Substitutions in a minibinder against a Flavobacteriaceae SpoIIAA-like protein

Target sequence: MNIIDSPVNSKIIATYTISIGKIYIFDCYVVAEYNEGLHLSFDDYEDVINIIDMHFANRKFGYIANRVNSYSFLLTDAHKYHKALPNLHVYAVVYYSTLARQNVDLENRFFQFNRESFSELSSAIEWVKMAMSKIKETQC

Starting binder: NEEELRELVEGILSLNPEEMKMLSKKQLEEIVKYLEELLEEIKDPEFRKLIEKAIAVVKKYMQ

The two are predicted to dock like this:
Amino acid sequence: MNIIDSPVNSKIIATYTISIGKIYIFDCYVVAEYNEGLHLSFDDYEDVINIIDMHFANRKFGYIANRVNSYSFLLTDAHKYHKALPNLHVYAVVYYSTLARQNVDLENRFFQFNRESFSELSSAIEWVKMAMSKIKETQC
Amino acid sequence: NEEELRELVEGILSLNPEEMKMLSKKQLEEIVKYLEELLEEIKDPEFRKLIEKAIAVVKKYMQ
């Protein structure tokens, strides 16, 4: 399910259309929906990092990769993301096929974040909001 | 930093055969290219040996 078609659509604070897809800003988390068939490197995330810094520079946030479209990324870039996003608390990935689930599991071998995968967008949102509520009082 | 790079190389070596077979030919080529470039930067003999081992392992799956 796309985030725009979800029950939380009314909670979107800002929407950004960038070269690789769309970024949706919520009170304590971000939803990313990237374009079909991309092969992303760390350099392709420049706009994403700048948008996140604009909204979350001084506070923890959650990140949801809603993979309604299939894309890949340069796995050897995985180690660069934790320095670029020091306030990222939890990282959720939503997959929509068995093959996509297997690819996410392989990706997890390269990442060092607290990263979880989900078969439903609602489950990912619920998990992120719960994780964010445990840090301290947040806008969640 | 070199510690993060070592963790990446050790992570590649820890992949089981089923996980290695899930990597596309393009992904395998990208990993080899990365490891070969890294080998040009690393001077520590033990780390160089680990990188060379990782290259050899990944190349076996490119056949």
């Amino acid at each position: 399910m796309n985030i725009i078609d979800s029950p939380v659509n009314s909670k979107i604070i800002a929407t950004y259309t960038i070269s690789i897809g769309k970024i949706y800003i919520f009170d304590c988390y971000v939803v990313a929906e990237y374009n079909e068939g991309l092969h992303l490197s760390f350099d392709d995330y420049e706009d994403v990092i700048n948008i996140i810094d604009m909204h979350f520079a001084n506070r923890k946030f959650g990140y949801i990769a809603n993979r309604v479209n299939s894309y890949s990324f340069l796995l050897t870039d995985a180690h660069k993301y934790h320095k670029a996003l020091p306030n990222l608390h939890v990282y959720a990935v939503v997959y929509y096929s068995t093959l996509a689930r297997q690819n996410v599991d392989l990706e997890n071998r390269f990442f060092q974040f607290n990263r979880e995968s989900f078969s439903e967008l609602s489950s990912a949102i619920e998990w992120v909001k719960m994780a964010m509520s445990k840090i301290k009082e947040t806008q969640c | 930093n070199e510690e993060e790079l070592r963790e990446l190389v050790e992570g590649i070596l820890s992949l089981n055969p089923e996980e290695m077979k899930m990597l596309s030919k393009k992904q395998l080529e990208e990993i080899v290219k990365y490891l070969e470039e890294l080998l040009e930067e690393i001077k520590d003999p033990e780390f160089r040996k680990l990188i060379e081992k990782a290259i050899a392992v990944v190349k076996k799956y490119m056949q």

All structures and binding effects described here were computed, and none is an experimental finding.

1. The E7F, Y34F variant was predicted to bind the target better and became the parent sequence. In the binder's first helix, E7 had only grazed target Q112, whereas F7 lay against F110, F111 and Q112, a partly aromatic patch suited to a phenyl ring. In the third helix, F34 kept the tyrosine's contact with target T76. Binder M22 gained target N103, and binder E4 lost its salt bridge to K83. The new aromatic contacts probably helped, but neither substitution was tested alone.

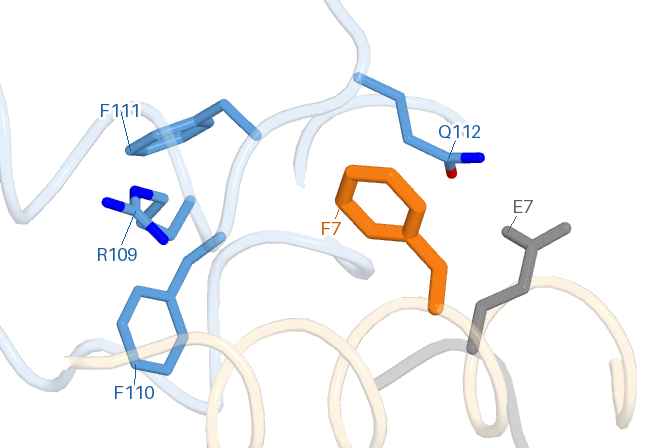
E7F beside target R109, F110, F111 and Q112, with the old side chain in gray, the new one in orange and target residues in blue. These views use one predicted model apiece and draw its polar contacts as dashes; only those that persist from model to model count as bonds in the text.

2. With K26H, binding would probably have been compromised, so the parent sequence was kept. K26, in the binder's third helix, had brushed target H39, but the shorter histidine made no lasting contact. Binder E30 also lost its hydrogen bond to H39, although Q27 gained one to the target's F73 backbone. Reach may have mattered here.

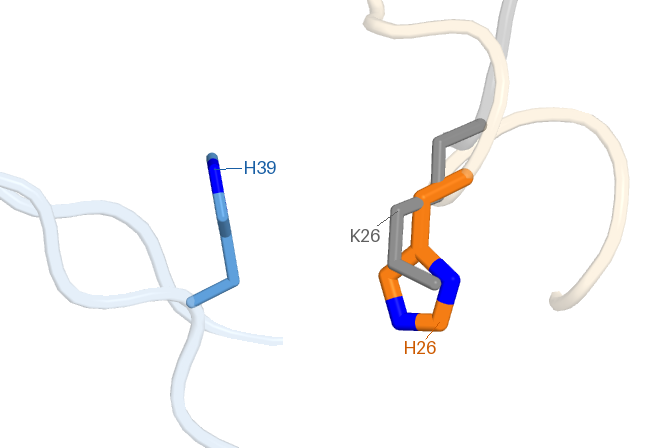
K26H with target H39.

3. Once L8I was made, the modelled interaction was strengthened, and the substitution was carried forward. Leucine at this first-helix position had rested against target T76 and F110. Its beta-branched isomer kept both and added H79, though that did not establish the extra contact as the cause.

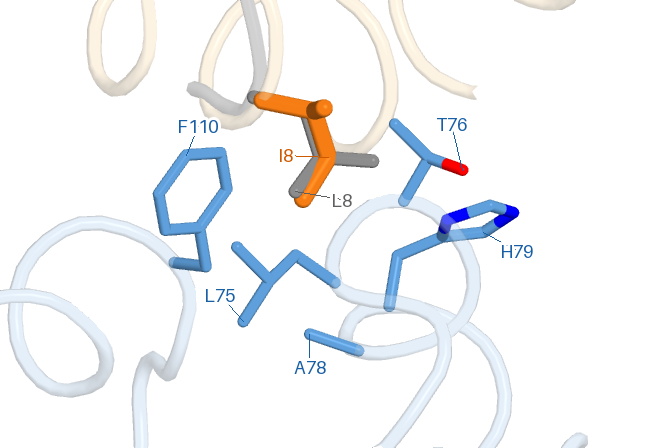
L8I among target L75, T76, A78, H79 and F110.

4. The L23A, E30V variant was predicted to bind far worse and was dropped. Binder L23, in a loop, had covered target L106, while E30, in the third helix, had hydrogen-bonded to H39 and leaned on H39 and L74. The variant could not be placed reliably on the target, so its contacts were unknown. Lost hydrophobic bulk, lost polar character or both could have been responsible.

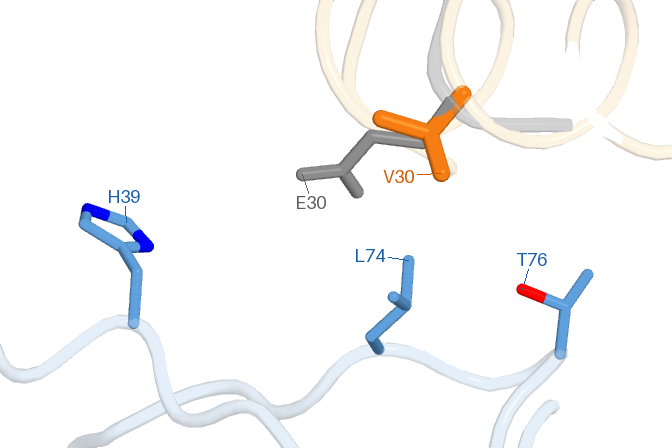
E30V near target H39, L74 and T76.

5. L23I on its own would probably have compromised binding, and leucine was retained. Isoleucine in this loop made only glancing contact with target L106. New contacts from binder L15 to L106 and from Q27 to target L75 did not compensate. Since the two side chains are equally large, the site appeared to prefer leucine's shape.

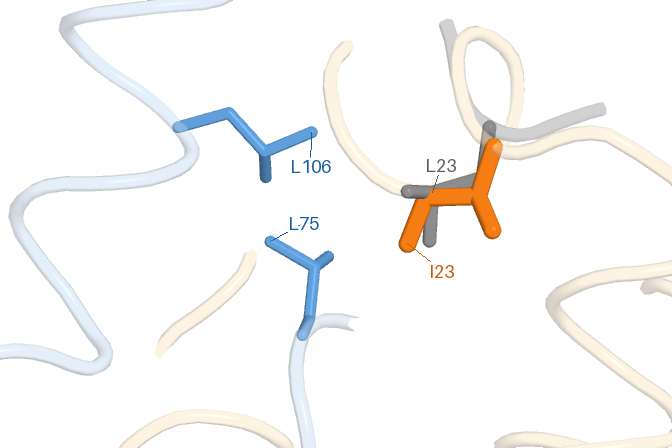
L23I beside target L75 and L106.

6. After L5F, the computed interaction was undermined, and the parent sequence stood. Both side chains met target H79 from the first helix, but binder I8 lost target T76 and binder L15 lost F110. The bulkier ring may have shifted the helix at its neighbors' expense.

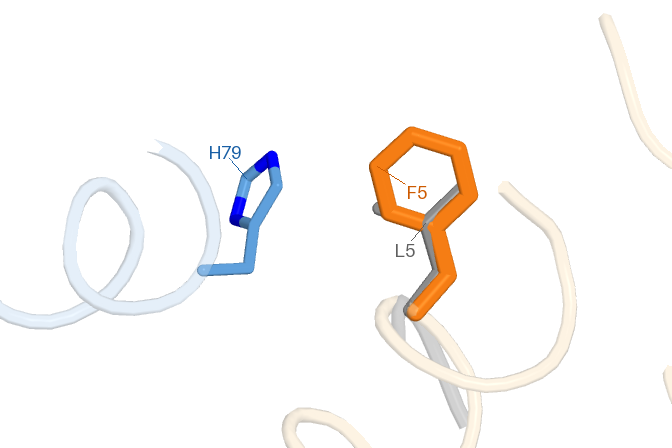
L5F next to target H79.

7. The I31M variant was expected to bind better and became the parent sequence. I31, in the third helix, had scarcely reached target T76. Methionine settled against L75 and F110, and binder L15 gained target L106. A longer, flexible, nonpolar side chain plausibly filled hydrophobic space that isoleucine could not reach.

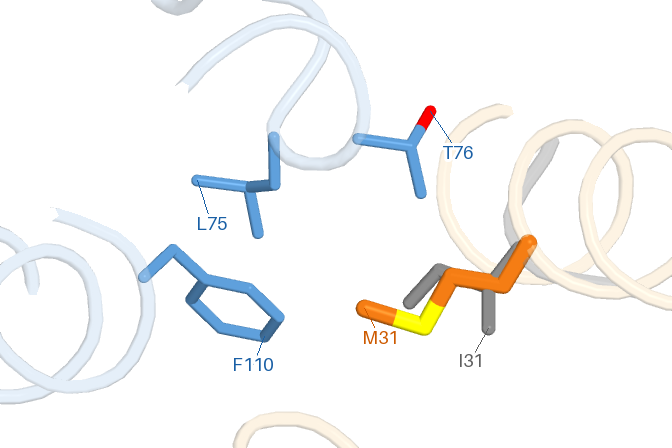
I31M among target L75, T76 and F110.

8. With E4D and K26R together, binding would probably have improved, and both were carried forward. In the first helix, E4 had only skimmed target H79 and Q112, whereas the shorter D4 hydrogen-bonded to Q112. In the third helix, R26 kept the lysine's contact with target H39 and extended to L74, consistent with a preference for length. The benefit could not be divided between them.

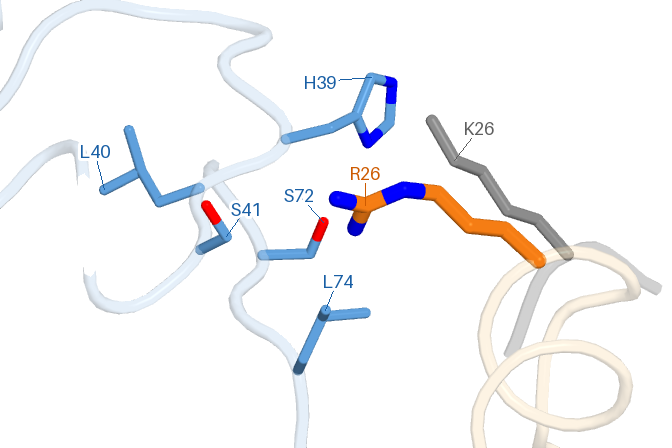
K26R near target H39, L40, S41, S72 and L74.

9. Once I12L and F34L were made, the predicted interaction was undermined, and neither was kept. L12, in the first helix, still met target F110, and L34, in the third, still met T76. The losses lay elsewhere: binder D4's hydrogen bond to Q112 and I8's contact with T76. Either change of shape might have altered how the first helix sat.

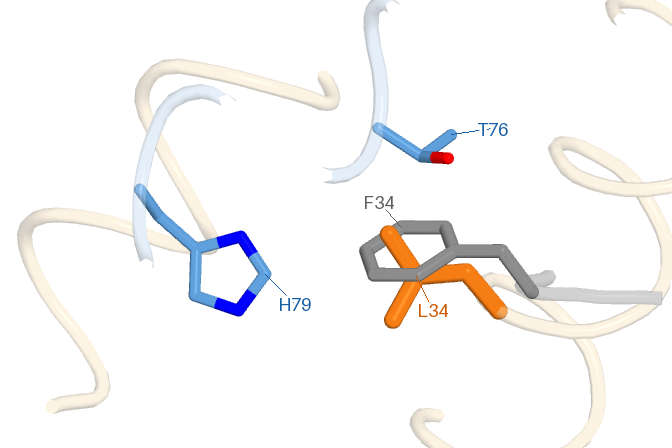
F34L beside target T76 and H79.

10. The F7Y, G11M variant was predicted to bind worse and was set aside. In the first helix, Y7 hydrogen-bonded to the target's R109 backbone and kept F110 and Q112, but gave up F111. M11 pressed against R109 and F110, which glycine had hardly met. Meanwhile, binder D4 lost its hydrogen bond to Q112, and the binder's S14 backbone lost its bond to R109. The added bulk may have displaced these bonds, though neither substitution could be singled out.

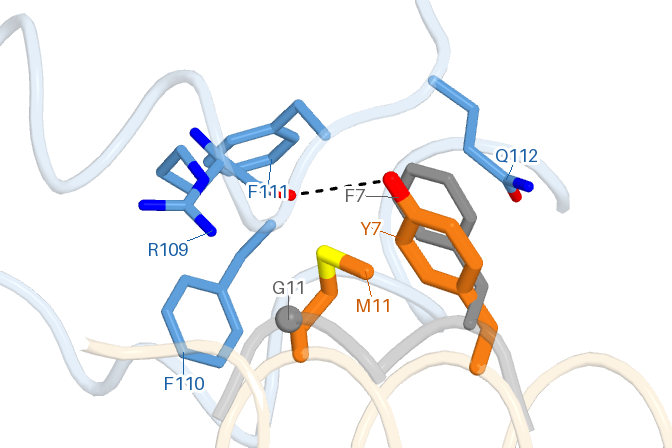
F7Y and G11M against target R109, F110, F111 and Q112.

11. With I8S, binding would probably have stayed about the same, and the parent sequence was kept. The small, polar serine lost target T76 and only brushed H79 and F110, while binder F34 picked up H79. That may have compensated, but the tolerance suggested that isoleucine's contacts were dispensable in this background and left its earlier advantage over leucine unexplained.

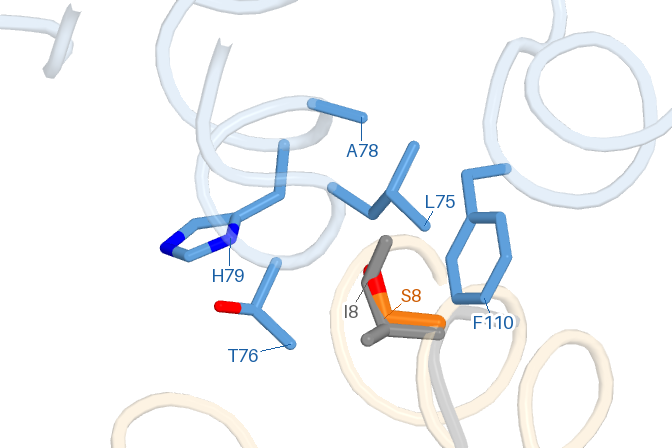
I8S among target L75, T76, A78, H79 and F110.

12. After I12V, the modelled interaction was largely preserved, and the parent sequence again stood. Valine, one carbon smaller but still beta-branched, maintained the first helix's contact with target F110, and binder F34 gained H79. Isoleucine's extra carbon apparently added little.

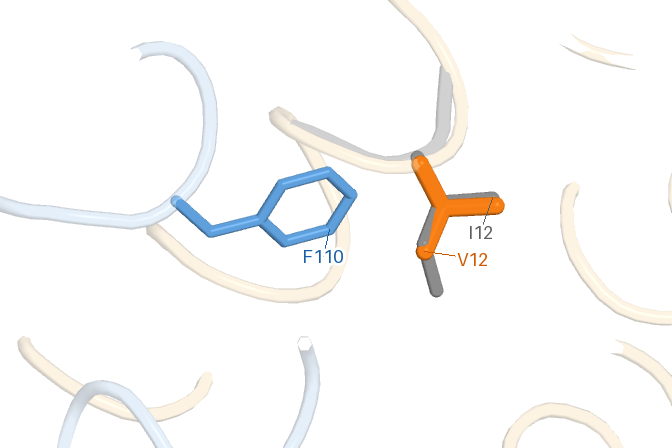
I12V beside target F110.

13. The F34N variant was expected to bind worse and was not kept. Asparagine stayed against target T76 and added a hydrogen bond to it. However, binder D4 lost its bond to Q112, R26 lost target L74, and M31 lost F110. The phenyl ring may have supported the surrounding interface in a way that a small amide could not.

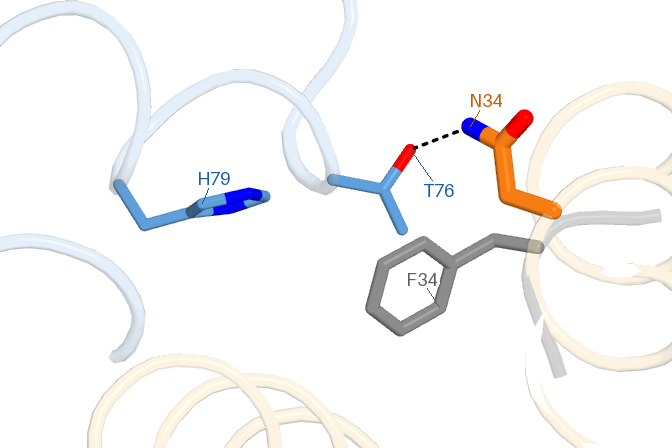
F34N near target T76 and H79.

14. L15G would probably have compromised binding severely, so leucine stayed. From the loop after the first helix, L15 had lain against target R109 and F110, whereas glycine kept only a faint contact with R109. Binder I8 lost H79 and M22 lost L106, despite new contacts from E19 to R109 and F34 to H79. Glycine likely both left a hydrophobic gap and loosened the loop.

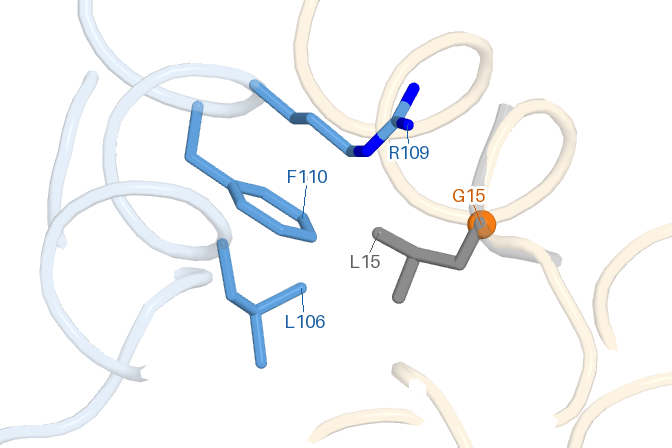
L15G near target L106, R109 and F110.

15. Once L5F and F34L were combined, the computed interaction was undermined, and the pair was dropped. F5 only grazed target H79, which L5 had contacted fully, while L34 kept T76. Binder D4 traded its Q112 hydrogen bond for contact with H79, and I8 lost T76. L5F had already been unfavorable alone, so the share due to F34L remained unclear.

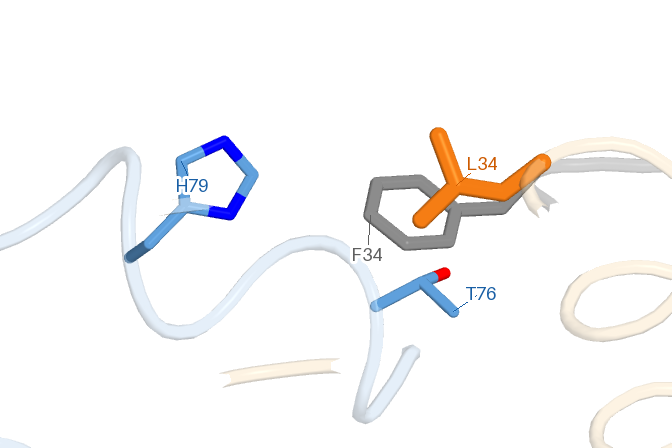
F34L beside target T76 and H79.

16. The R26I, F34Y variant was predicted to bind worse, leaving the parent sequence unchanged. I26 held neither target H39 nor L74, echoing the short histidine at this position, while Y34 still met T76. Binder D4 again exchanged its Q112 bond for contact with H79, and L5 lost H79. Lost reach at position 26 was a plausible cause, but the restored tyrosine hydroxyl could have contributed.

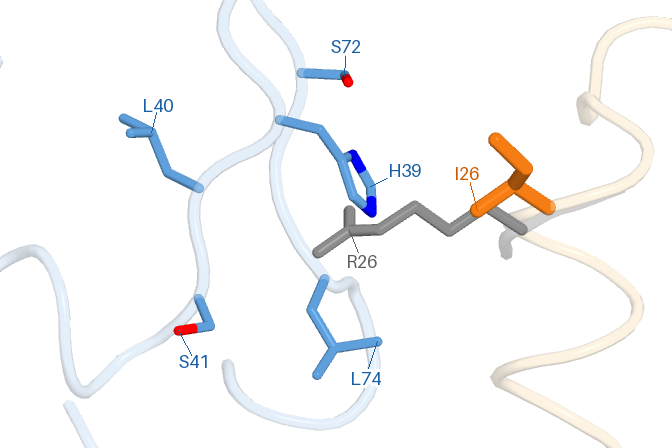
R26I near target H39, L40, S41, S72 and L74.

The best design came from variant 8 and carried E4D, E7F, L8I, K26R, I31M and Y34F. It was predicted to bind far better than the starting binder, with a confidently modelled interface.

Final binder: NEEDLRFIVEGILSLNPEEMKMLSKRQLEEMVKFLEELLEEIKDPEFRKLIEKAIAVVKKYMQ

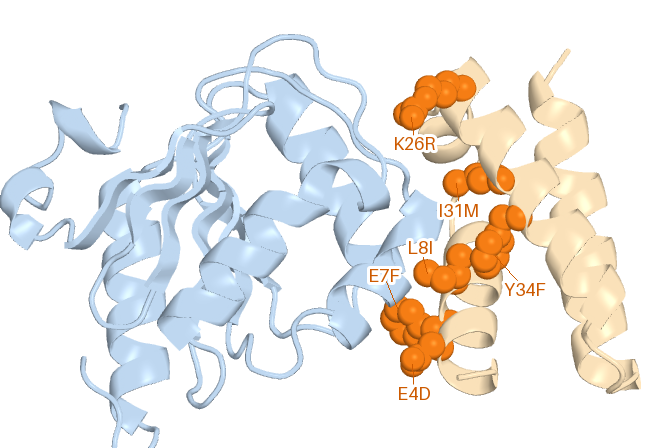
The final complex, with the target in pale blue, the binder in pale orange and side chains that differ from the start as orange spheres.

Overall, the predictions favored nonpolar coverage of target F110, L75 and L106. Binder L15 and M31 at F110 and L23 at L106 had the clearest support from single substitutions. F7, covering target F110 to Q112, was favored but never isolated. Phenylalanine at binder position 34 beside T76, leucine at 5 beside H79, and a long side chain such as arginine at 26 beside H39 and L74 were also preferred. Position 12 tolerated valine, and position 8 tolerated serine.

Around this core, the favored design kept polar links from binder S14 and E19 to target R109, from Q27 to the F73 and L75 backbone, and from D4 to Q112. That last bond vanished in several variants predicted to be weaker, though it may only have reflected a well-seated helix. The predictions argued against glycine at binder position 15, isoleucine at 23, phenylalanine at 5, shorter side chains at 26, asparagine at 34, and the pairs L23A with E30V and F7Y with G11M. A new hydrogen bond did not improve predicted binding when established contacts were lost along with it.